Fitting an antibody to the helices and loops of a MazG domain

A surface that mixes hydrocarbon with charge poses a chemical problem: a binder must cover the nonpolar groups without stripping water from polar ones that it cannot satisfy. The site in this case, on the putative catalytic core domain of a MazG NTP pyrophosphohydrolase from Pseudomonadota, set leucine, proline and aromatic rings beside lysine and glutamate. All structures and binding outcomes described here were computed, and none was measured.

The target sequence was: MTDPKFIELIEAATKEAEKAMLKFPQPNYVLLKIAEEAGEVVKEGVHCSEGRGDYKNLKTEITQVIAMLYRLHQEGDQTIGLEPIKNF

The starting antibody Fv was: VH: EVQLVQSGAEVKKPGESLKISCQAFGYTSEYHIDEWIRQMPGQGLEWIGLITPLLSLTNYNENFKGQATLSADKSSSTAYLQWSSLKASDTAMYFCARDEPDDRYGPVFQYWGQGTMVTVSS VL: DVVMTQTPLSLPVTPGEPASISCTSGQSVQSKYGVNFLHWYLQKPGQSPKLLIYKASNRDSGVPDRFSGSGSGTDFTLKISRVEAEDVGVYFCSQSIKPPRTFGQGTKLEIK

In silico complex, binder last:
């Protein structure tokens, strides 16, 4: 069974992504943004493990990665002609 | 703040090859896009192509496929444009430009190098 | 390819007077949510181009408010409310809605 807290996180990320798609439509560097947000998760995760990070920030970075993955699914990445993943 | 510094002017003969460099200073984001544009004398601008070093992905203007080759050295923050078998019509100022994945701007040419003048004559 | 056409190609202006540059695209540069991927660059004499206006109407950081952009779809305008001597150069419009990235021919603004 899926953890209710993780479902809430996914729902928040989806809403953030839908807002971003309206405000910052394609063409947009979706793939590069996914890589950037994933890097922020790694960076903040290491900082938290060293006792100098903030788990609230880590949760925010996780939400942003999920938002960008949702965006890739819905729109693809038009800067390189990548089709919406949902079409497959 | 990013500063792009290009290699110096070159004088070439038809049939020779070209390799020009563009080194970035200041900001060292690895999530950038390096682009190349040329400007023929007294003329407008032509997009040559781009490279995303993180993704190892290149996109070329169809007009320059087979002539232009883009590469990058992430360790030195340097992008390269290679051009095979130059013609007199390739005489131009060659610019590098850099873009970063910023939602507000979308795809633009945010930062520009100073240009490299390439003269191809017999 | 999205063809970009600028008029005029040469624009002599008396300091303190307004200037207007037109850019027309052969295909719409507007996304499905109404955002126009049309940008303006200024190339001052002896310099590389510099971003002036992005997404039709947004001034880049440090650009004076005498510069304004407008338009939608295929027809765009850059206006300078009062031309100053430092505004001399070649103005280019450019689209980024689809590859290849393309530019207008340029408008050379000069002080007469």
């Amino acid at each position: 069974m899926t953890d209710p807290k993780f479902i809430e996180l996914i729902e928040a990320a989806t809403k953030e992504a839908e807002k971003a798609m309206l405000k910052f439509p394609q063409p947009n560097y979706v793939l590069l943004k996914i890589a950037e947000e994933a890097g922020e998760v790694v960076k903040e995760g290491v900082h938290c493990s060293e006792g100098r990070g903030d788990y609230k920030n880590l949760k925010t970075e996780i939400t942003q990665v999920i938002a960008m993955l949702y965006r890739l699914h819905q729109e693809g990445d038009q800067t390189i002609g990548l089709e919406p993943i949902k079409n497959f | 703040e990013v500063q792009l510094v290009q290699s110096g002017a070159e004088v070439k003969k038809p049939g020779e090859s070209l390799k020009i460099s563009c080194q970035a200073f200041g900001y060292t984001s690895e999530y950038h896009i390096d682009e190349w544009i040329r400007q023929m004398p007294g003329q407008g601008l032509e997009w040559i192509g781009l490279i995303t070093p993180l993704l190892s992905l290149t996109n070329y203007n169809e007009n320059f496929k087979g002539q232009a080759t883009l590469s990058a050295d992430k360790s030195s923050s340097t992008a390269y444009l290679q051009w095979s078998s130059l013609k007199a019509s390739d005489t131009a100022m060659y610019f590098c430009a850099r873009d970063e994945p910023d939602d507000r701007y979308g795809p633009v040419f945010q930062y520009w190098g100073q240009g490299t003048m390439v003269t191809v004559s017999s | 390819d999205v063809v970009m056409t600028q008029t005029p190609l040469s624009l002599p202006v008396t300091p303190g007077e307004p200037a207007s540059i037109s850019c027309t695209s052969g295909q719409s540069v507007q996304s499905k949510y109404g955002v126009n991927f049309l940008h303006w660059y200024l190339q001052k004499p002896g310099q590389s181009p510099k971003l002036l206006i992005y997404k039709a109407s947004n001034r880049d950081s440090g650009v004076p408010d005498r510069f304004s952009g407008s338009g939608s779809g295929t027809d765009f305008t850059l206006k300078i409310s009062r031309v100053e001597a430092e505004d001399v150069g070649v103005y280019f419009c450019s689209q980024s809605i689809k590859p290849p990235r393309t530019f207008g021919q340029g408008t050379k603004l000069e002080i007469k």

Binder residues carry H: or L: for the heavy or light chain, and target residues have no prefix. Numbering is sequential along each chain and follows no antibody scheme. Each variant was made from the baseline, the best design up to that point.

The first variant combined H:P101→L with L:F37→Y. The proline had rested against Y29, L32 and K33, and the phenylalanine against P25, Q26 and P27. Predicted affinity went down, and the starting design remained the baseline. No reliable model of the complex emerged to show which replacement was responsible.

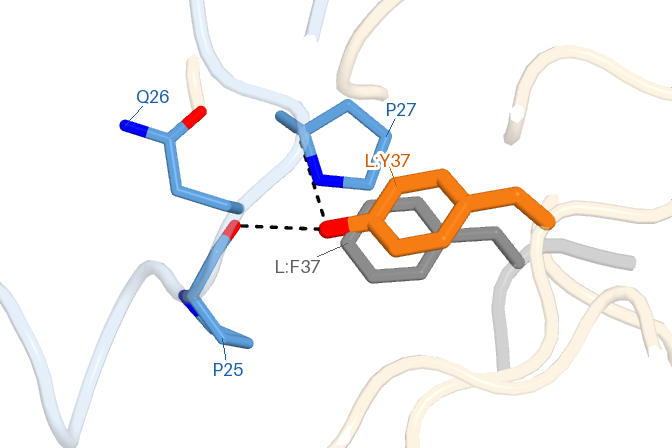
L:F37→Y is shown near P25, Q26 and P27, with the old side chain gray, the new one orange and target residues blue. These views use one predicted model apiece and draw its polar contacts as dashes; the discussion ignores those that don't recur across predictions.

The binder was next changed by H:P101→F and H:P107→K, replacing two prolines that shared Y29, the second also touching P27. Impaired binding was predicted, and both were discarded. The new contacts were uncertain, but losing two rigid residues may have loosened the third heavy-chain loop.

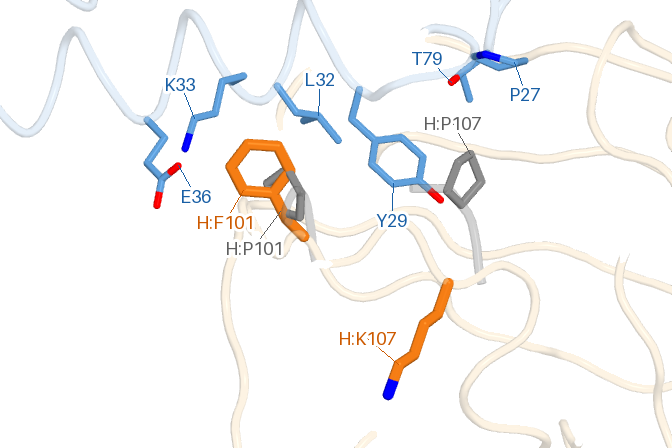
H:P101→F and H:P107→K are shown with P27, Y29, L32 and K33.

H:P107→G removed the same ring from P27 and Y29, while H:V108→L enlarged a residue that only grazed Y29. Computed binding went down, and the baseline stood. The complex could not be placed with confidence; glycine's flexibility was one possible cause of the loss.

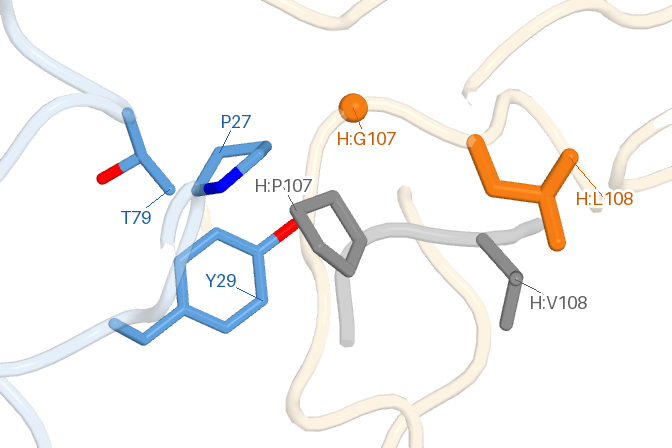
H:P107→G and H:V108→L are shown with P27, Y29 and T79.

H:D99→T replaced an aspartate hydrogen-bonded to Y29, and H:P101→L again replaced the proline against Y29, L32 and K33. The result was a predicted gain in binding, and both entered the baseline. Threonine scarcely met Y29, while leucine kept the proline's partners and reached E36. Broader packing may have helped, but this leucine had also appeared in a losing pair, so the accompanying replacement evidently mattered.

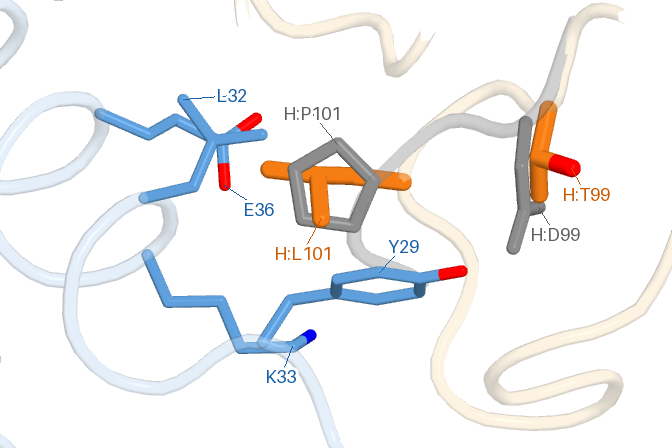
H:D99→T and H:P101→L are shown with Y29, L32, K33 and E36.

H:P107→I and L:I97→V altered two residues lying against P27, the proline also meeting Y29. Modelled association seemed to deteriorate, and neither was kept. The new isoleucine added T79, but the shorter valine nearly lost P27. That gap, or another loss of proline's rigidity, could have outweighed the addition.

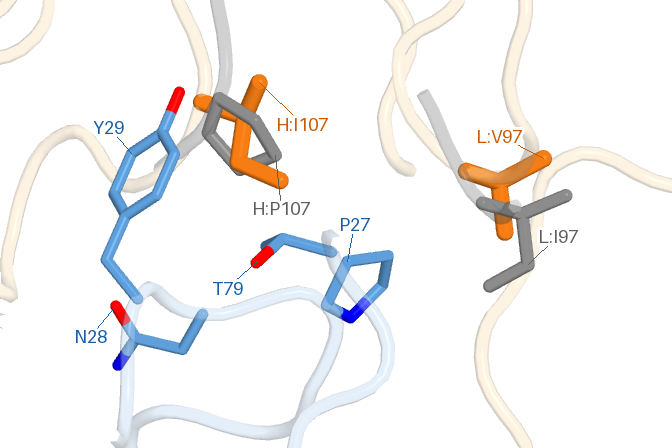
H:P107→I and L:I97→V are shown with P27, N28, Y29 and T79.

Another variant joined H:T99→I, at the fringe of Y29, with L:F37→I, which removed the ring covering P25 through P27. Predicted affinity fell sharply, and the pair was dropped. No dependable arrangement was found, though a branched side chain might have covered those prolines less well than a flat ring.

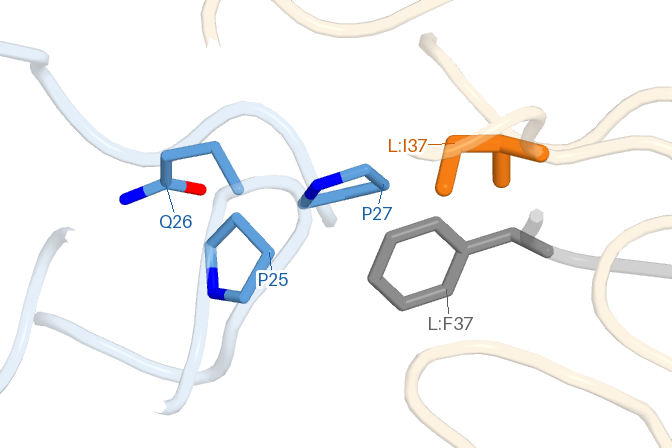
L:F37→I is shown with P25, Q26 and P27.

The binder was then changed by H:I33→F and L:P99→V. The isoleucine had contacted Y29 and L32, and the proline had brushed Q78 through G81. Weaker predicted binding followed, leaving the baseline unchanged. Phenylalanine kept both partners, and Y29 gained contact with H:T99 and a hydrogen bond to the H:G106 backbone. However, H:T52 and H:L55 left L32, and L:F37 left P25, suggesting that local gains had come at the expense of the wider fit.

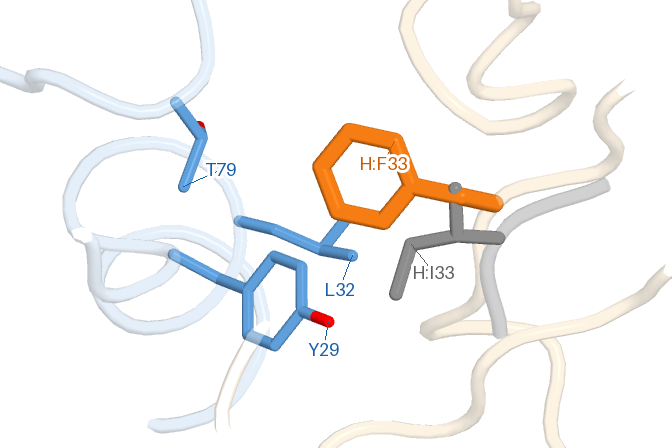
H:I33→F is shown with Y29, L32 and T79.

H:D103→L removed an aspartate that touched F24, hydrogen-bonded to N28 and formed a salt bridge with K33. Its companion, H:Y105→R, replaced a tyrosine with no persistent target contact. Computed binding went up, and both were adopted. Leucine lay against F24, N28, K33 and M68, with a backbone hydrogen bond to N28, and H:R104 gained contact with F24. Nonpolar packing may have been worth more than the salt bridge, although H:R105, still without a steady partner, could have contributed indirectly.

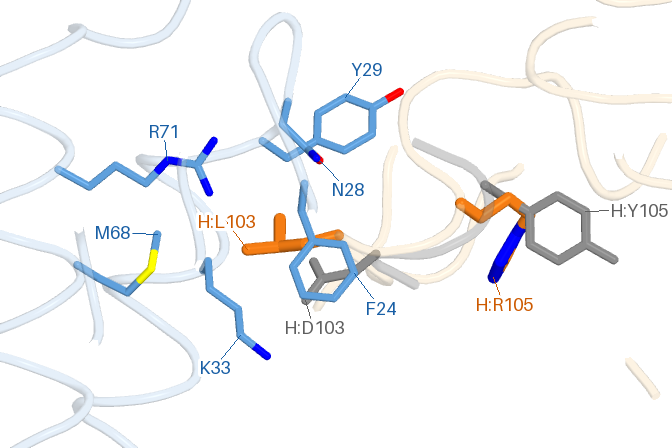
H:D103→L and H:Y105→R are shown with F24, N28, K33 and M68.

H:T52→S and H:L101→W changed two neighbours of L32, the leucine also spanning Y29, K33 and E36. The result was a large predicted loss of binding relative to the baseline, which was retained. With no trustworthy structure, crowding by tryptophan remained only a plausible explanation.

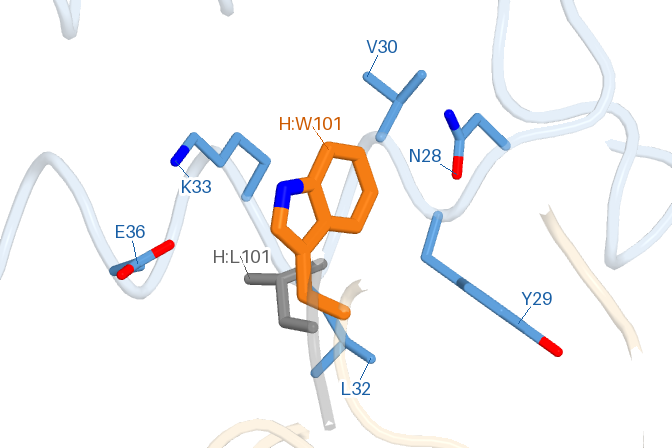
H:L101→W is shown with Y29, L32, K33 and E36.

H:N59→I replaced an asparagine against I80, and L:P99→Y a proline that skimmed Q78 and T79. Modelled association seemed to improve, and both were carried forward. Isoleucine only grazed T79, whereas tyrosine leaned on it and hydrogen-bonded to its backbone. This attachment may have offset the contacts lost between H:L55 and L31, H:L103 and F24, and H:P107 and P27.

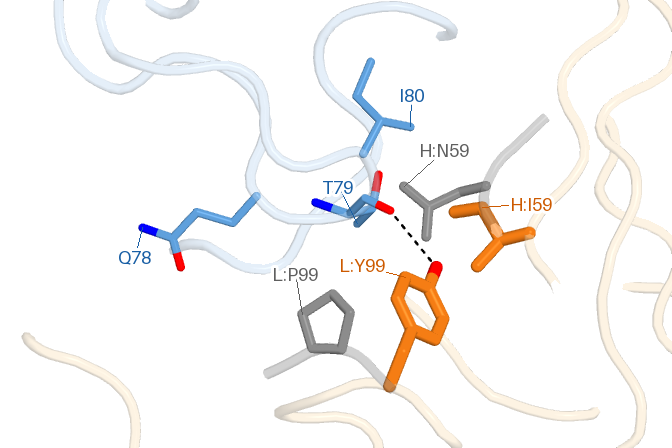
H:N59→I and L:P99→Y are shown with Q78, T79 and I80.

L:Y33→R removed a ring from M21, L22 and P25, while L:V35→Y enlarged another neighbour of P25. Predicted affinity went down, and neither was retained. Arginine kept M21 and formed a salt bridge with E75, and the new tyrosine kept P25 and hydrogen-bonded to the L22 backbone. These polar additions perhaps failed to repay the lost aromatic packing, or the separation of H:L103 from Y29.

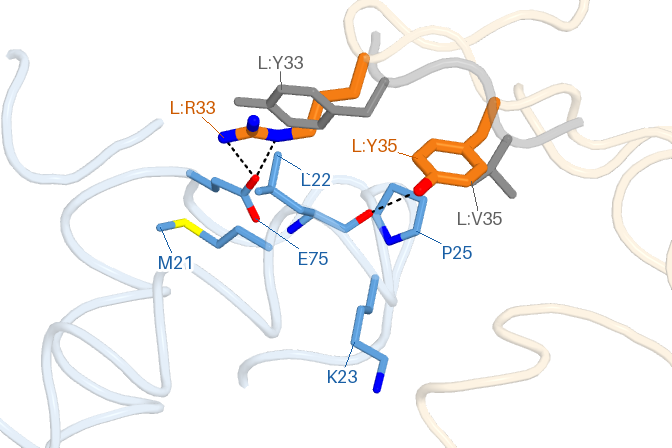
L:Y33→R and L:V35→Y are shown with M21, L22, P25 and E75.

The binder was next changed by two reversions, H:L103→D and L:Y99→P. The leucine had contacted N28, Y29, K33 and M68, and the tyrosine T79. Severe impairment of binding was predicted, so the baseline stood. Aspartate recovered its salt bridge with K33, while proline made only glancing contact. Since H:R105 and H:I59 were still present, the leucine, the tyrosine or both probably accounted for much of the earlier improvement.

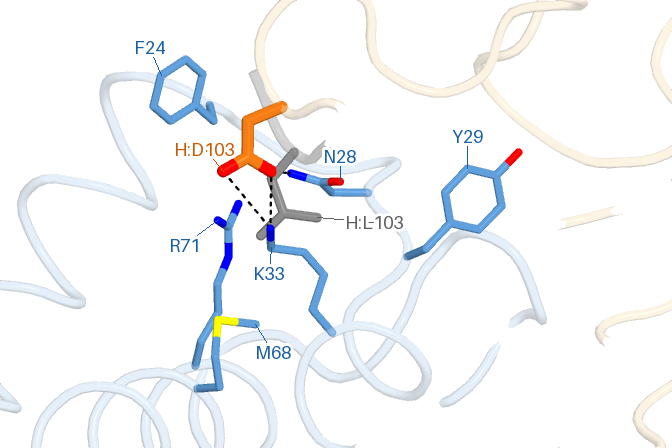
H:L103→D is shown with F24, N28, Y29, K33 and M68.

H:L101→R put a charge where leucine met Y29, L32, K33 and E36, and L:V35→Y again replaced the valine on P25. Computed binding dropped steeply, and the variant was set aside. Its contacts could not be assigned. Arginine may have suited this partly nonpolar patch poorly despite the nearby glutamate, but its effect was not isolated.

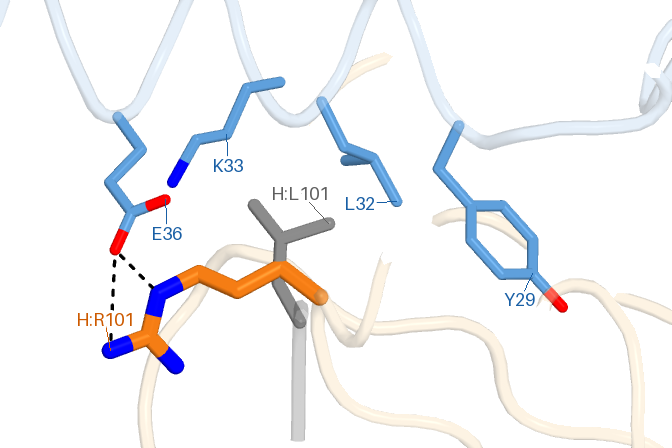
H:L101→R is shown with Y29, L32, K33 and E36.

H:Y31→R and L:Y33→N removed two tyrosines, one against L32, A35 and E36, the other against M21, L22 and P25. The result was a large predicted loss of binding, and both tyrosines stayed. No convincing complex was obtained, consistent with a need for at least one of these rings.

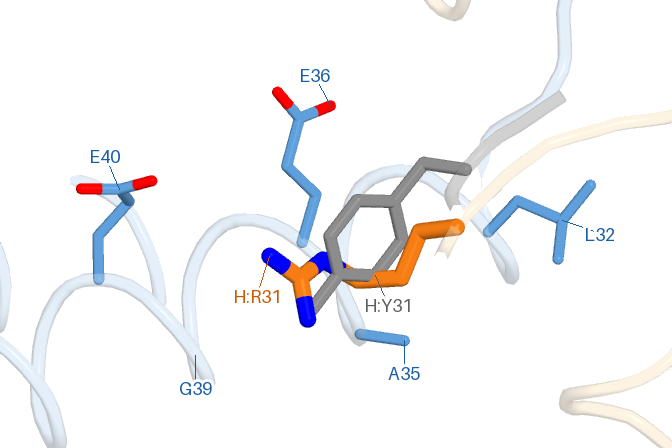
H:Y31→R is shown with L32, A35, E36, G39 and E40.

H:Y31→H put a smaller ring in place of the tyrosine on L32, A35 and E36, while H:L103→D removed the leucine from N28, Y29, K33 and M68. Modelled association seemed to deteriorate greatly, and the baseline was kept. The geometry was unresolved, but a second large loss involving this aspartate strengthened the case for leucine.

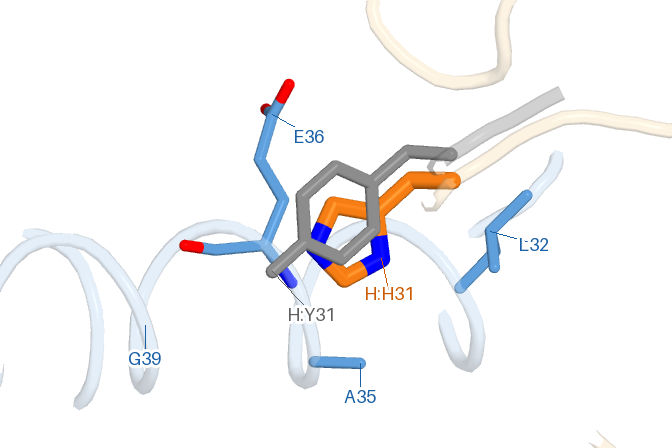
H:Y31→H is shown laid onto the earlier design's pose, with L32, A35, E36 and G39.

The best design overall carried H:N59→I, H:D99→T, H:P101→L, H:D103→L, H:Y105→R and L:P99→Y. It was predicted to bind far better than the start, with moderate confidence in the modelled interface.

Its sequence was: VH: EVQLVQSGAEVKKPGESLKISCQAFGYTSEYHIDEWIRQMPGQGLEWIGLITPLLSLTIYNENFKGQATLSADKSSSTAYLQWSSLKASDTAMYFCARTELDLRRGPVFQYWGQGTMVTVSS VL: DVVMTQTPLSLPVTPGEPASISCTSGQSVQSKYGVNFLHWYLQKPGQSPKLLIYKASNRDSGVPDRFSGSGSGTDFTLKISRVEAEDVGVYFCSQSIKYPRTFGQGTKLEIK

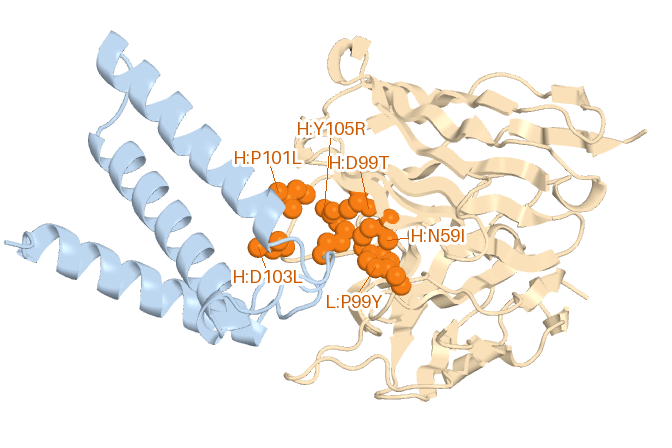
The whole final complex is shown with the target pale blue, the binder pale orange and the side chains that differ from the start as orange spheres.

The predictions favored medium-sized nonpolar side chains at the centre of this site: H:L101 across Y29, L32, K33 and E36, in company with H:T99, and H:L103 reaching M68 while making a backbone hydrogen bond to N28. H:I33, H:T52, H:L54 and H:L55 surrounded L32, H:P107 met Y29, and H:L57 covered I80. Aromatic rings were favored around this centre, with H:Y31 on the helix at A35, L:Y33 and L:F37 along the stretch from M21 to P27, and L:Y99 bonded to the T79 backbone. L:V35 and L:I97 completed the cover of the target's two prolines.

Because replacements came in pairs, the cautions for single positions remained inferences. The predictions disfavored aromatic or charged residues in place of H:L101, aspartate in place of H:L103, removal of H:P107, and loss of the surrounding rings. Variants that gained a salt bridge while giving up nonpolar packing were predicted to bind less well.